# A minibinder for an archaeal PUA-like domain

The target is an archaeal rRNA small subunit methyltransferase F RNA-binding PUA-like domain-containing protein.

Target sequence: MNVLNILNSREKKNIGRLLEGQFGCKGVLEYEFFMNSKNRIFLLSKDAGKIDMEELRVNSLGMYFGEINDRELRLSIEGSQLIGPLAKKNVLELDDEQAARWMAGEDFEVETGLKGFALIKNREDFMGCGKIAGKKLLNHVPKERRA

Starting binder: EELLDAVVEPGGPRKRRELDGKTYELAPAPTVVYAKVDPAAFDSDDPPERAASLIGKTLDAEVDGRPRRVRVSAVGVGPDQIVLFLTLDTPYRR

Predicted structure:
């Protein structure tokens, strides 16, 4: 059933702790956080913006931010774009060839001292969150987001 | 009987990248329609359950100052607020 919990201040602080621990981010995100039974987090802003598009498709749940457990937060592509500019660590920069492989859904080897979840960056753009296990970058780009 | 006062949150700017001749959507930010409801407005001993019972139902709402029929697609529940997530039967236009 599509019933989500609105996160309270304690739960938001836990997300902040994970973001700080994983990516060195500080500060408060000005969003409402909703979490479903599969621990996926969605963001809703309070901004009643203006629409200049001729037609829009309405999404029922807001921006998918990431998936959480007690130890780790795996950001979505959109989540990485929100968090990435604030990150102080665990950012893995890919060249253009590697970024193409990443967006195509490939796992591949990388030379890095990073471990755990890393924000994937190419040029000025953040492209999601990958898990580094040994020398391998594990891909989490959803199938529907690959070309 | 009371019209829901719905808010439209437009999606953020689209961001696309071209890599190896292909275009990828990095920020296909969704547009969201929602209404915040005070739990007390449900006049129920269990407002979250009452709100959940609305999932799938069509209601009348005011969206950007215009009457519209909307469908409740999901609800968010918390101690101080309930949020109804809404979909429209027709494309939204200003």
């Amino acid at each position: 059933m599509n019933v989500l919990n609105i996160l309270n201040s304690r739960e938001k602080k836990n997300i902040g702790r994970l973001l700080e621990g994983q990516f060195g981010c500080k500060g408060v995100l000005e969003y409402e956080f909703f979490m479903n039974s599969k621990n996926r987090i969605f963001l809703l802003s309070k901004d009643a913006g203006k629409i200049d598009m001729e037609e829009l498709r309405v999404n029922s749940l807001g921006m998918y931010f990431g998936e959480i457990n007690d130890r780790e937060l795996r950001l979505s592509i959109e989540g990485s774009q929100l968090i990435g500019p604030l990150a102080k660590k665990n950012v893995l920069e890919l060249d253009d060839e590697q970024a193409a492989r990443w967006m195509a859904g490939e796992d591949f080897e990388v030379e890095t001292g990073l471990k755990g979840f890393a924000l994937i960056k190419n040029r000025e753009d953040f492209m999601g969150c990958g898990k580094i296990a040994g020398k391998k970058l594990l891909n989490h780009v959803p199938k529907e987001r690959r070309a | 009987e009371e019209l829901l006062d719905a808010v439209v949150e437009p999606g953020g700017p689209r961001k696309r990248r071209e890599l190896d001749g292909k275009t990828y959507e990095l920020a296909p930010a969704p547009t969201v329609v929602y209404a915040k409801v005070d739990p007390a407005a449900f006049d129920s001993d269990d407002p979250p359950e009452r709100a959940a019972s609305l999932i799938g139902k069509t209601l009348d709402a005011e969206v950007d100052g215009r009457p519209r029929r909307v469908r409740v697609s999901a609800v968010g529940v918390g101690p101080d607020q309930i949020v109804l997530f809404l979909t429209l039967d027709t494309p939204y236009r200003r």

Every structure and binding effect here, however plausible, is computed rather than measured.

## Around target Leu44 and Met103

We begin with E9Y and V32E in the binder, and predicted affinity falls sharply. Glu9 loses its contacts with target Leu44 and Ser45, including a hydrogen bond. Val32 lies against target Leu44 and Gly62, whereas glutamate finds no steady partner, and the binder shifts. A charge may be unwelcome beside that leucine, though either replacement could be responsible.

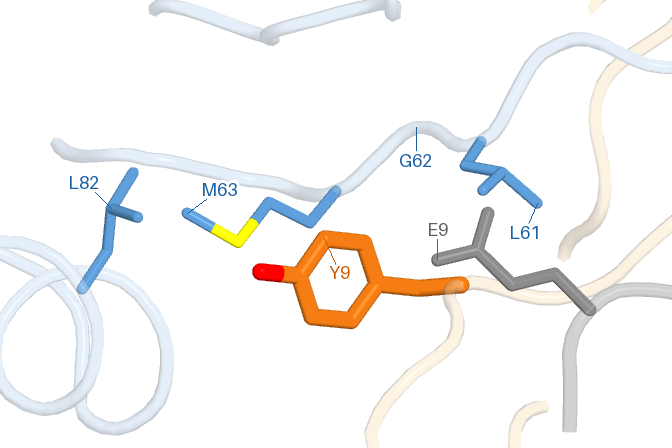
E9Y near target Leu61, Gly62 and Met63, with the old binder laid onto the new pose; the old side chain is gray, the new one orange and the target blue. Dashes in these pictures mark polar contacts in a single prediction; the description keeps to bonds found in a majority of the models.

The next variant, Y24R with V32Q, is expected to be a weaker binder. Gln32 keeps the valine's partners, but Arg24 retains only target Ala147 and loses Met103. An aromatic ring probably suits that methionine better than a charged chain does.

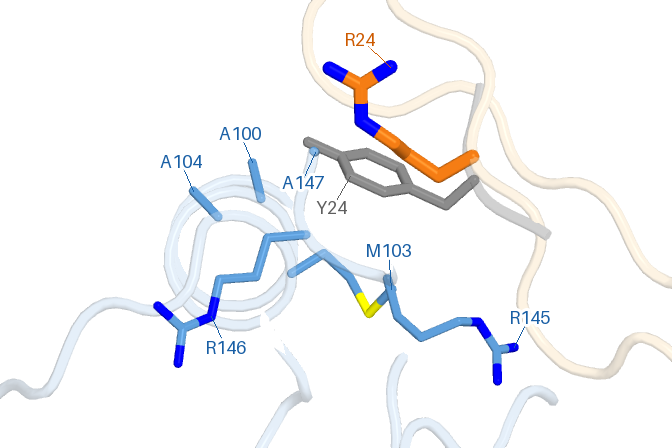
Y24R near target Met103 and Ala147.

With S73D and G76A, the calculation sees essentially no change. Binder residue 73 hydrogen bonds to target Asn2 through its backbone, which aspartate does equally well. Ala76 adds contact with target Leu4 and Phe34, while other contacts nearby lapse. We keep the starting design as the parent sequence.

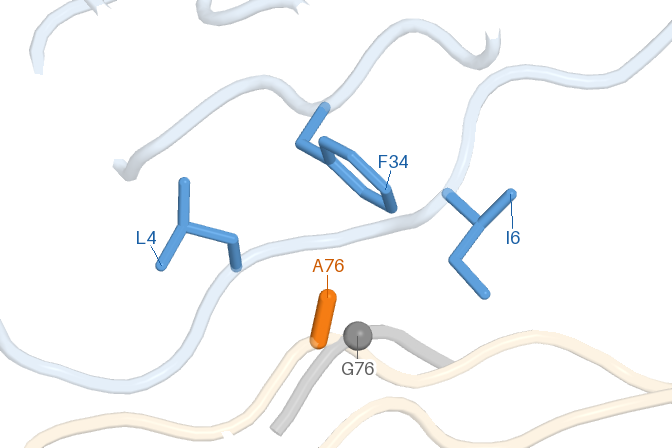
G76A near target Leu4, Ile6 and Phe34.

Pairing V8F with Y24K is strongly disfavored by the calculation. Lys24 still reaches target Met103 and Ala147, but Phe8 loses the valine's hold on target Ile51. The pose moves and neighboring Pro10 leaves Ile51 too, suggesting that the ring is too bulky for this part of the first strand.

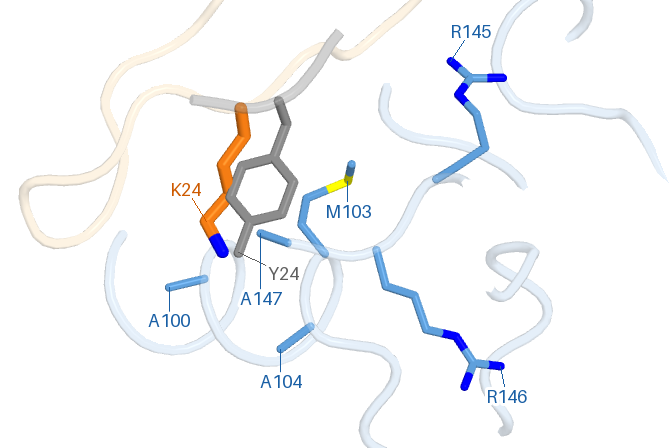
Y24K near target Met103 and Ala147.

## Along the target's N-terminal strand

A52I with V83S is inferior by the score. Ile52, in the binder's helix, gains contact with target Val3, but binder Val75 and Val77 lose theirs. Meanwhile, Ser83 only grazes target Phe34, which the valine covered. A small polar group is probably a poor partner for that ring.

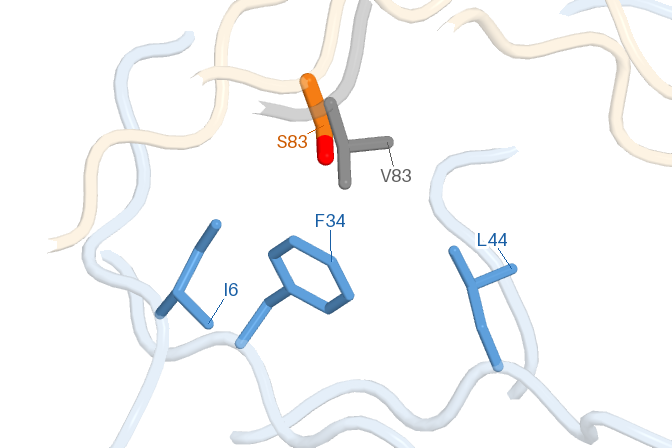
V83S near target Ile6, Phe34 and Leu44.

Predicted affinity also falls with V7P and V77I. Ile77 preserves the backbone hydrogen bonds to target Leu4 and Ile6 but loses Val3. Pro7 leaves target Ala48, the pose shifts, and binder Glu9 parts from target Leu44 and Ser45. Proline lacks an amide hydrogen and may distort the first strand.

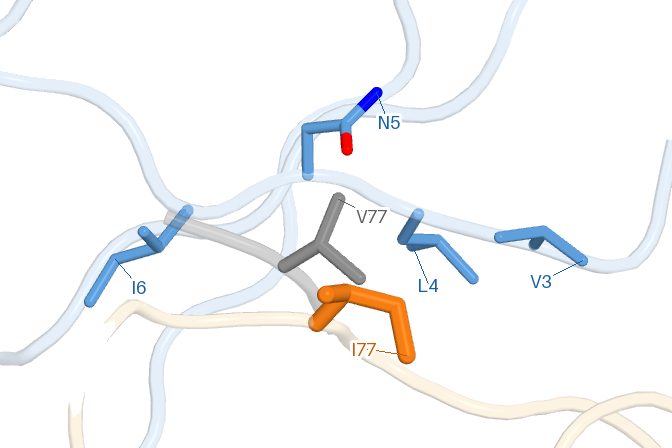
V77I beside target Val3, Leu4, Asn5 and Ile6.

## Binder Leu26 and the loop that follows

The variant carrying P10L and L26A is expected to bind more weakly. Leu10 meets target Ile51 just as proline does. Leu26, however, rests against target Ile77, Met103 and Asp125, which alanine fails to reach, and backbone hydrogen bonds to target Gln81 and Arg145 disappear. Lost hydrophobic contact is a likely cost.

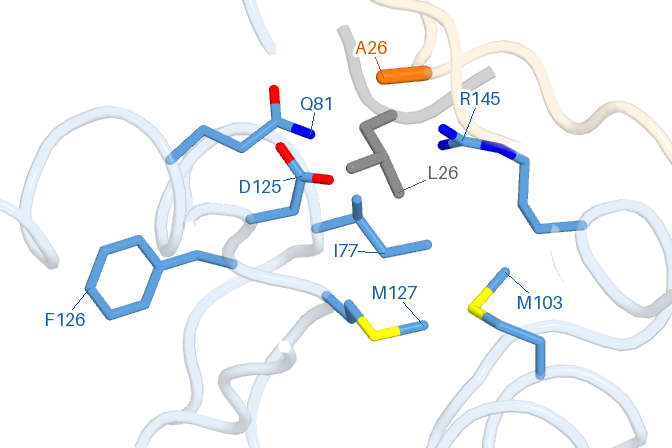
L26A near target Ile77, Gln81, Met103 and Arg145.

Now take P30Q with G76E: predicted affinity falls steeply. The complex cannot be modelled reliably, so there are no new contacts to read. In the parent sequence, Pro30 lies against target Asn59, Gly62 and Met63, while Gly76 faces Leu4, Ile6 and Phe34. That greasy patch accepts alanine but may reject a long, charged side chain.

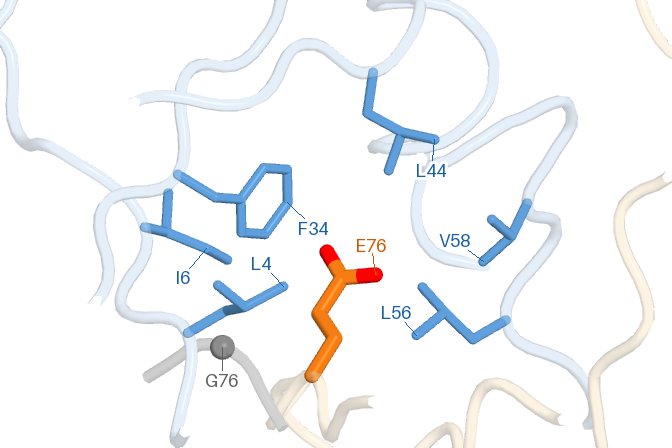
G76E with target Leu4, Ile6 and Phe34.

T31P together with R68K is favored by the calculation, and becomes the parent sequence. Pro31 keeps the backbone hydrogen bond to target Asn59 while exchanging contact with Leu56 for Ile51 and Glu55. Binder Val8 also gains a backbone hydrogen bond to target Gly49. Neither residue at position 68 makes steady contact here, so a stiffer loop is a plausible explanation, although the proline is not tested alone.

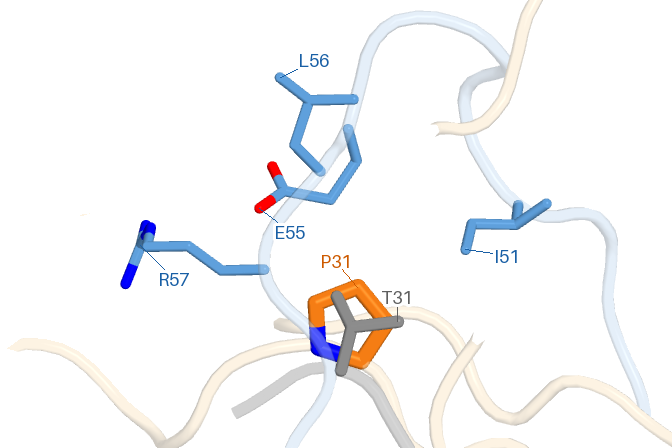
T31P near target Ile51, Glu55, Leu56 and Arg57.

## The first strand and the binder's sheet

On this new parent sequence, V8L with P91M is inferior by the score. Leu8 touches target Ile51 and Met53 but gives up Lys50 and the hydrogen bond to Gly49. Met91 has no lasting partner. As with phenylalanine, a larger residue at position 8 seems to sit poorly against this target loop.

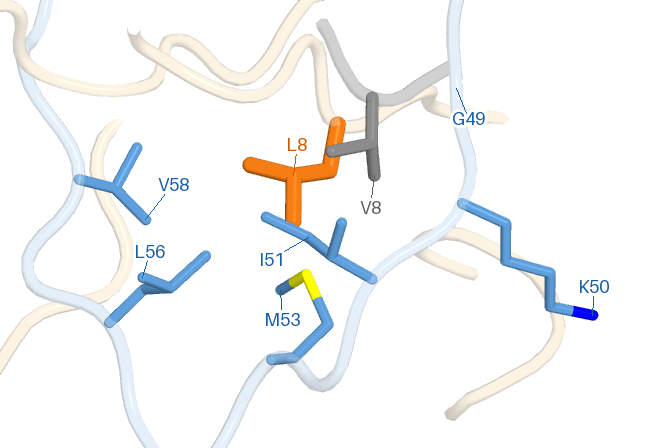
V8L near target Gly49, Lys50, Ile51 and Met53.

G78M with R94W is expected to be a much weaker binder. Met78 adds contact with target Ile6, and the binder's last residue stays clear of the target either way. Some contacts lapse elsewhere, including binder Ala74 with target Leu61, but these changes do not readily explain so large a loss.

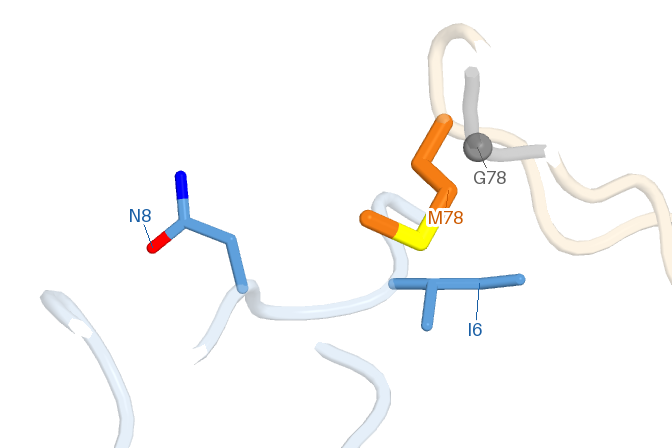
G78M near target Ile6 and Asn8.

The calculation heavily disfavors K22Q with Y34A, and yields no trustworthy pose. In the parent sequence, Lys22 touches the target's last residue, Ala147, and Tyr34 lies against target Leu44. Removing the ring could strip cover from that leucine or unsettle the binder's own sheet; we cannot separate this from the effect of Gln22.

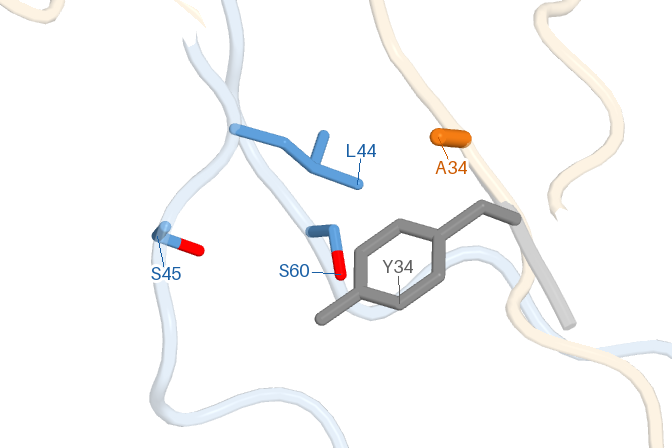
Y34A with target Leu44, Ser45 and Ser60.

For V75L and F85M, predicted affinity drops a long way. Leu75 keeps its backbone pairing with target Asn2 and Leu4 and its contact with Val3. Phe85 spans target Phe34, Leu44 and Leu61, whereas methionine misses Leu44. A broad, rigid ring may fill this hydrophobic patch better than a flexible chain.

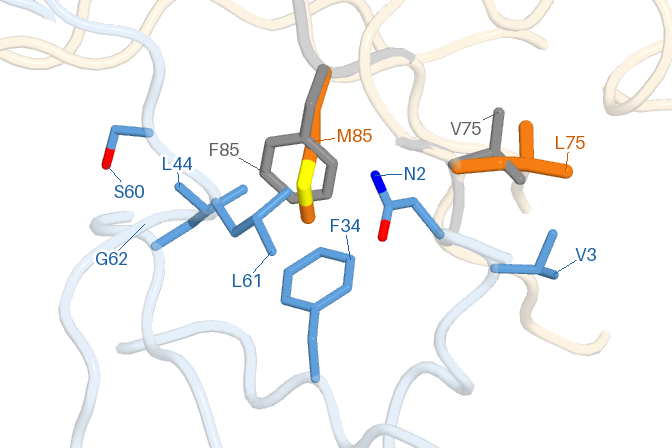
F85M and V75L near target Val3, Phe34, Leu44 and Leu61.

## Polar partners at Asn59, Glu32 and Arg145 of the target

With V32T and P91D, predicted affinity rises, and both replacements enter the parent sequence. Threonine has nearly valine's shape and keeps contact with target Leu44, while adding a hydrogen bond to target Asn59. Asp91 makes no steady contact. We can infer that a compact side chain with a hydroxyl suits this boundary between greasy and polar surface, though Asp91 may contribute indirectly.

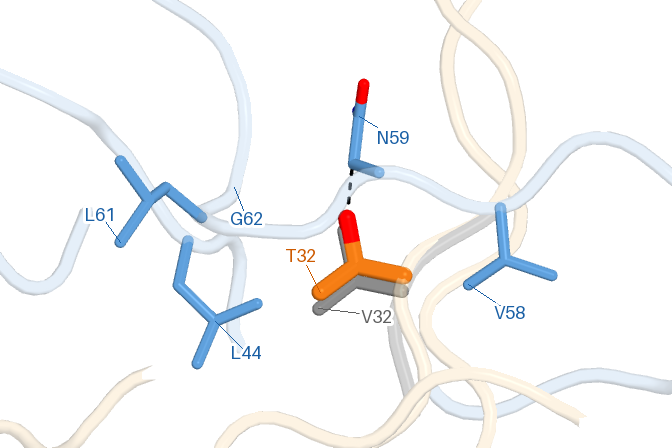
V32T near target Leu44, Asn59 and Gly62.

Next comes G12T with Q81R, a variant disfavored by the calculation. Arg81 stays against target Ile6 and turns the hydrogen bond with target Glu32 into a salt bridge. Thr12 remains off the target, but nearby Val8 loses contact with target Gly49 and Lys50. Replacing a flexible loop glycine may cost more than the charge pair returns.

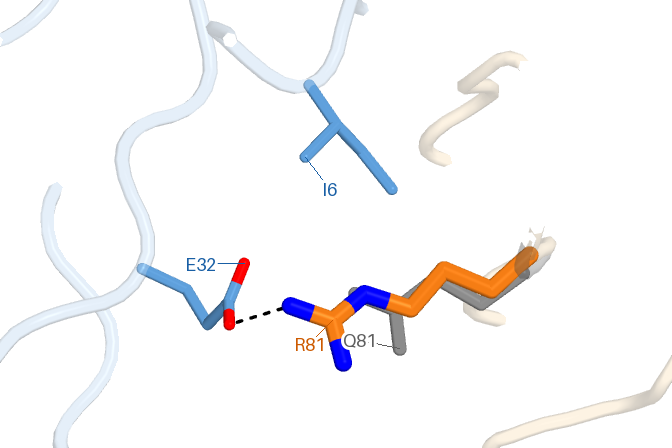
Q81R near target Ile6 and Glu32.

L26E with Q81E is expected to be a weaker binder. Glu26 forms a salt bridge with target Arg145 but abandons Met103, Asp125 and Met127. Glu81 places a negative charge beside target Glu32, where glutamine makes a hydrogen bond. Both lost hydrophobic contact and repulsion are plausible causes.

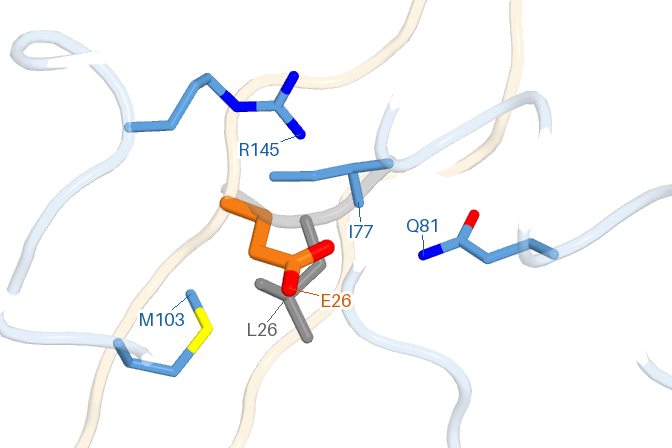
L26E near target Ile77, Met103 and Arg145, with the old binder laid onto the new pose.

Combining T32V with V63I is inferior by the score. Ile63 touches target Met53 as valine does, and binder Asp64 gains a salt bridge with target Lys50. Val32, however, cannot hydrogen bond to target Asn59. Since Asp91 is still present, this supports a role for the threonine, although V63I clouds the comparison.

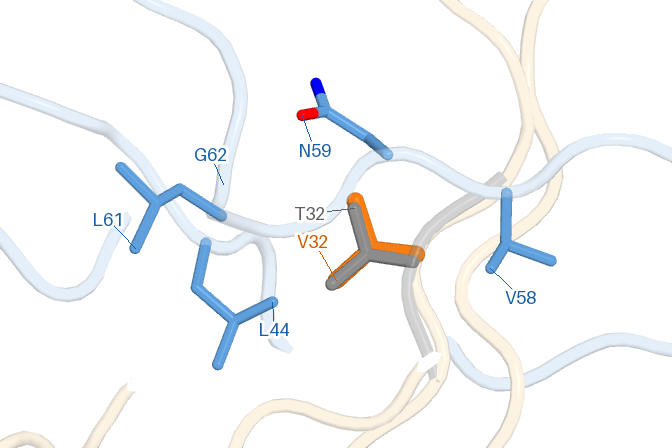
T32V near target Leu44, Asn59 and Leu61.

With V8T and E25Y, predicted affinity falls. Thr8 keeps the backbone pairing with target Gly49 and adds another hydrogen bond to it, but loses contact with Lys50. Tyr25 loses the backbone hydrogen bond to target Arg145. Either change could account for the result, and the parent sequence stands.

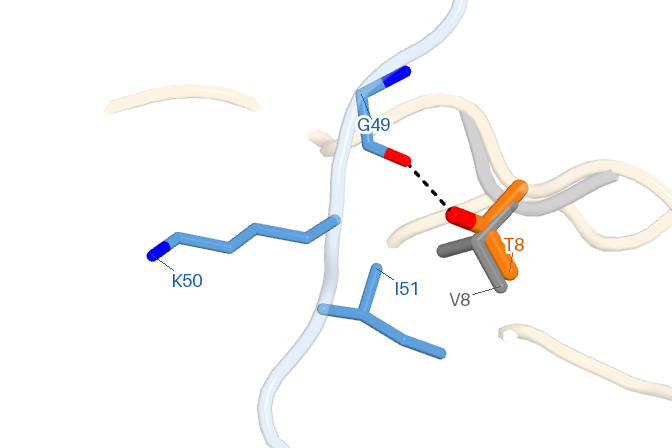
V8T beside target Gly49, Lys50 and Ile51.

## The whole interface

The best design carries T31P, V32T, R68K and P91D. It is expected to be a much stronger binder than the start, and its interface is modelled with confidence.

Final binder: EELLDAVVEPGGPRKRRELDGKTYELAPAPPTVYAKVDPAAFDSDDPPERAASLIGKTLDAEVDGRPKRVRVSAVGVGPDQIVLFLTLDTDYRR

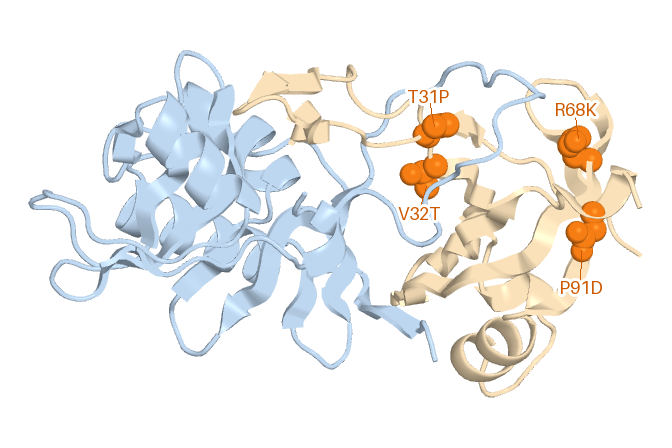
The final complex, with the target pale blue, the binder pale orange and the side chains that differ from the start as orange spheres.

Because replacements come in pairs, preferences at single positions remain inferences. The predictions favor a binder that pairs backbones with the target's N-terminal strand through Val75 and Val77, with glycine or alanine between them. They favor hydrophobic cover for target Phe34, Leu44 and Leu61, supplied by binder Tyr34, Val83 and Phe85. Around target Met103, they favor the ring of Tyr24 and the aliphatic chain of Leu26. Binder Leu19 also covers this patch, and Lys15 and Arg17 form salt bridges with target Asp125, though these three are never varied.

Along the target's loop from Gly49 to Asn59, the preferred binder residues are compact: valine at 8, proline at 30 and 31, and threonine at 32, whose hydroxyl can meet Asn59. Neutral Gln81 is preferred opposite target Glu32.

The predictions argue against extra bulk at position 8, proline at 7, shrinking the hydrophobic anchors, and glutamate at 26, 32, 76 or 81. Variants that gain a salt bridge while losing close contacts or hydrogen bonds are also disfavored.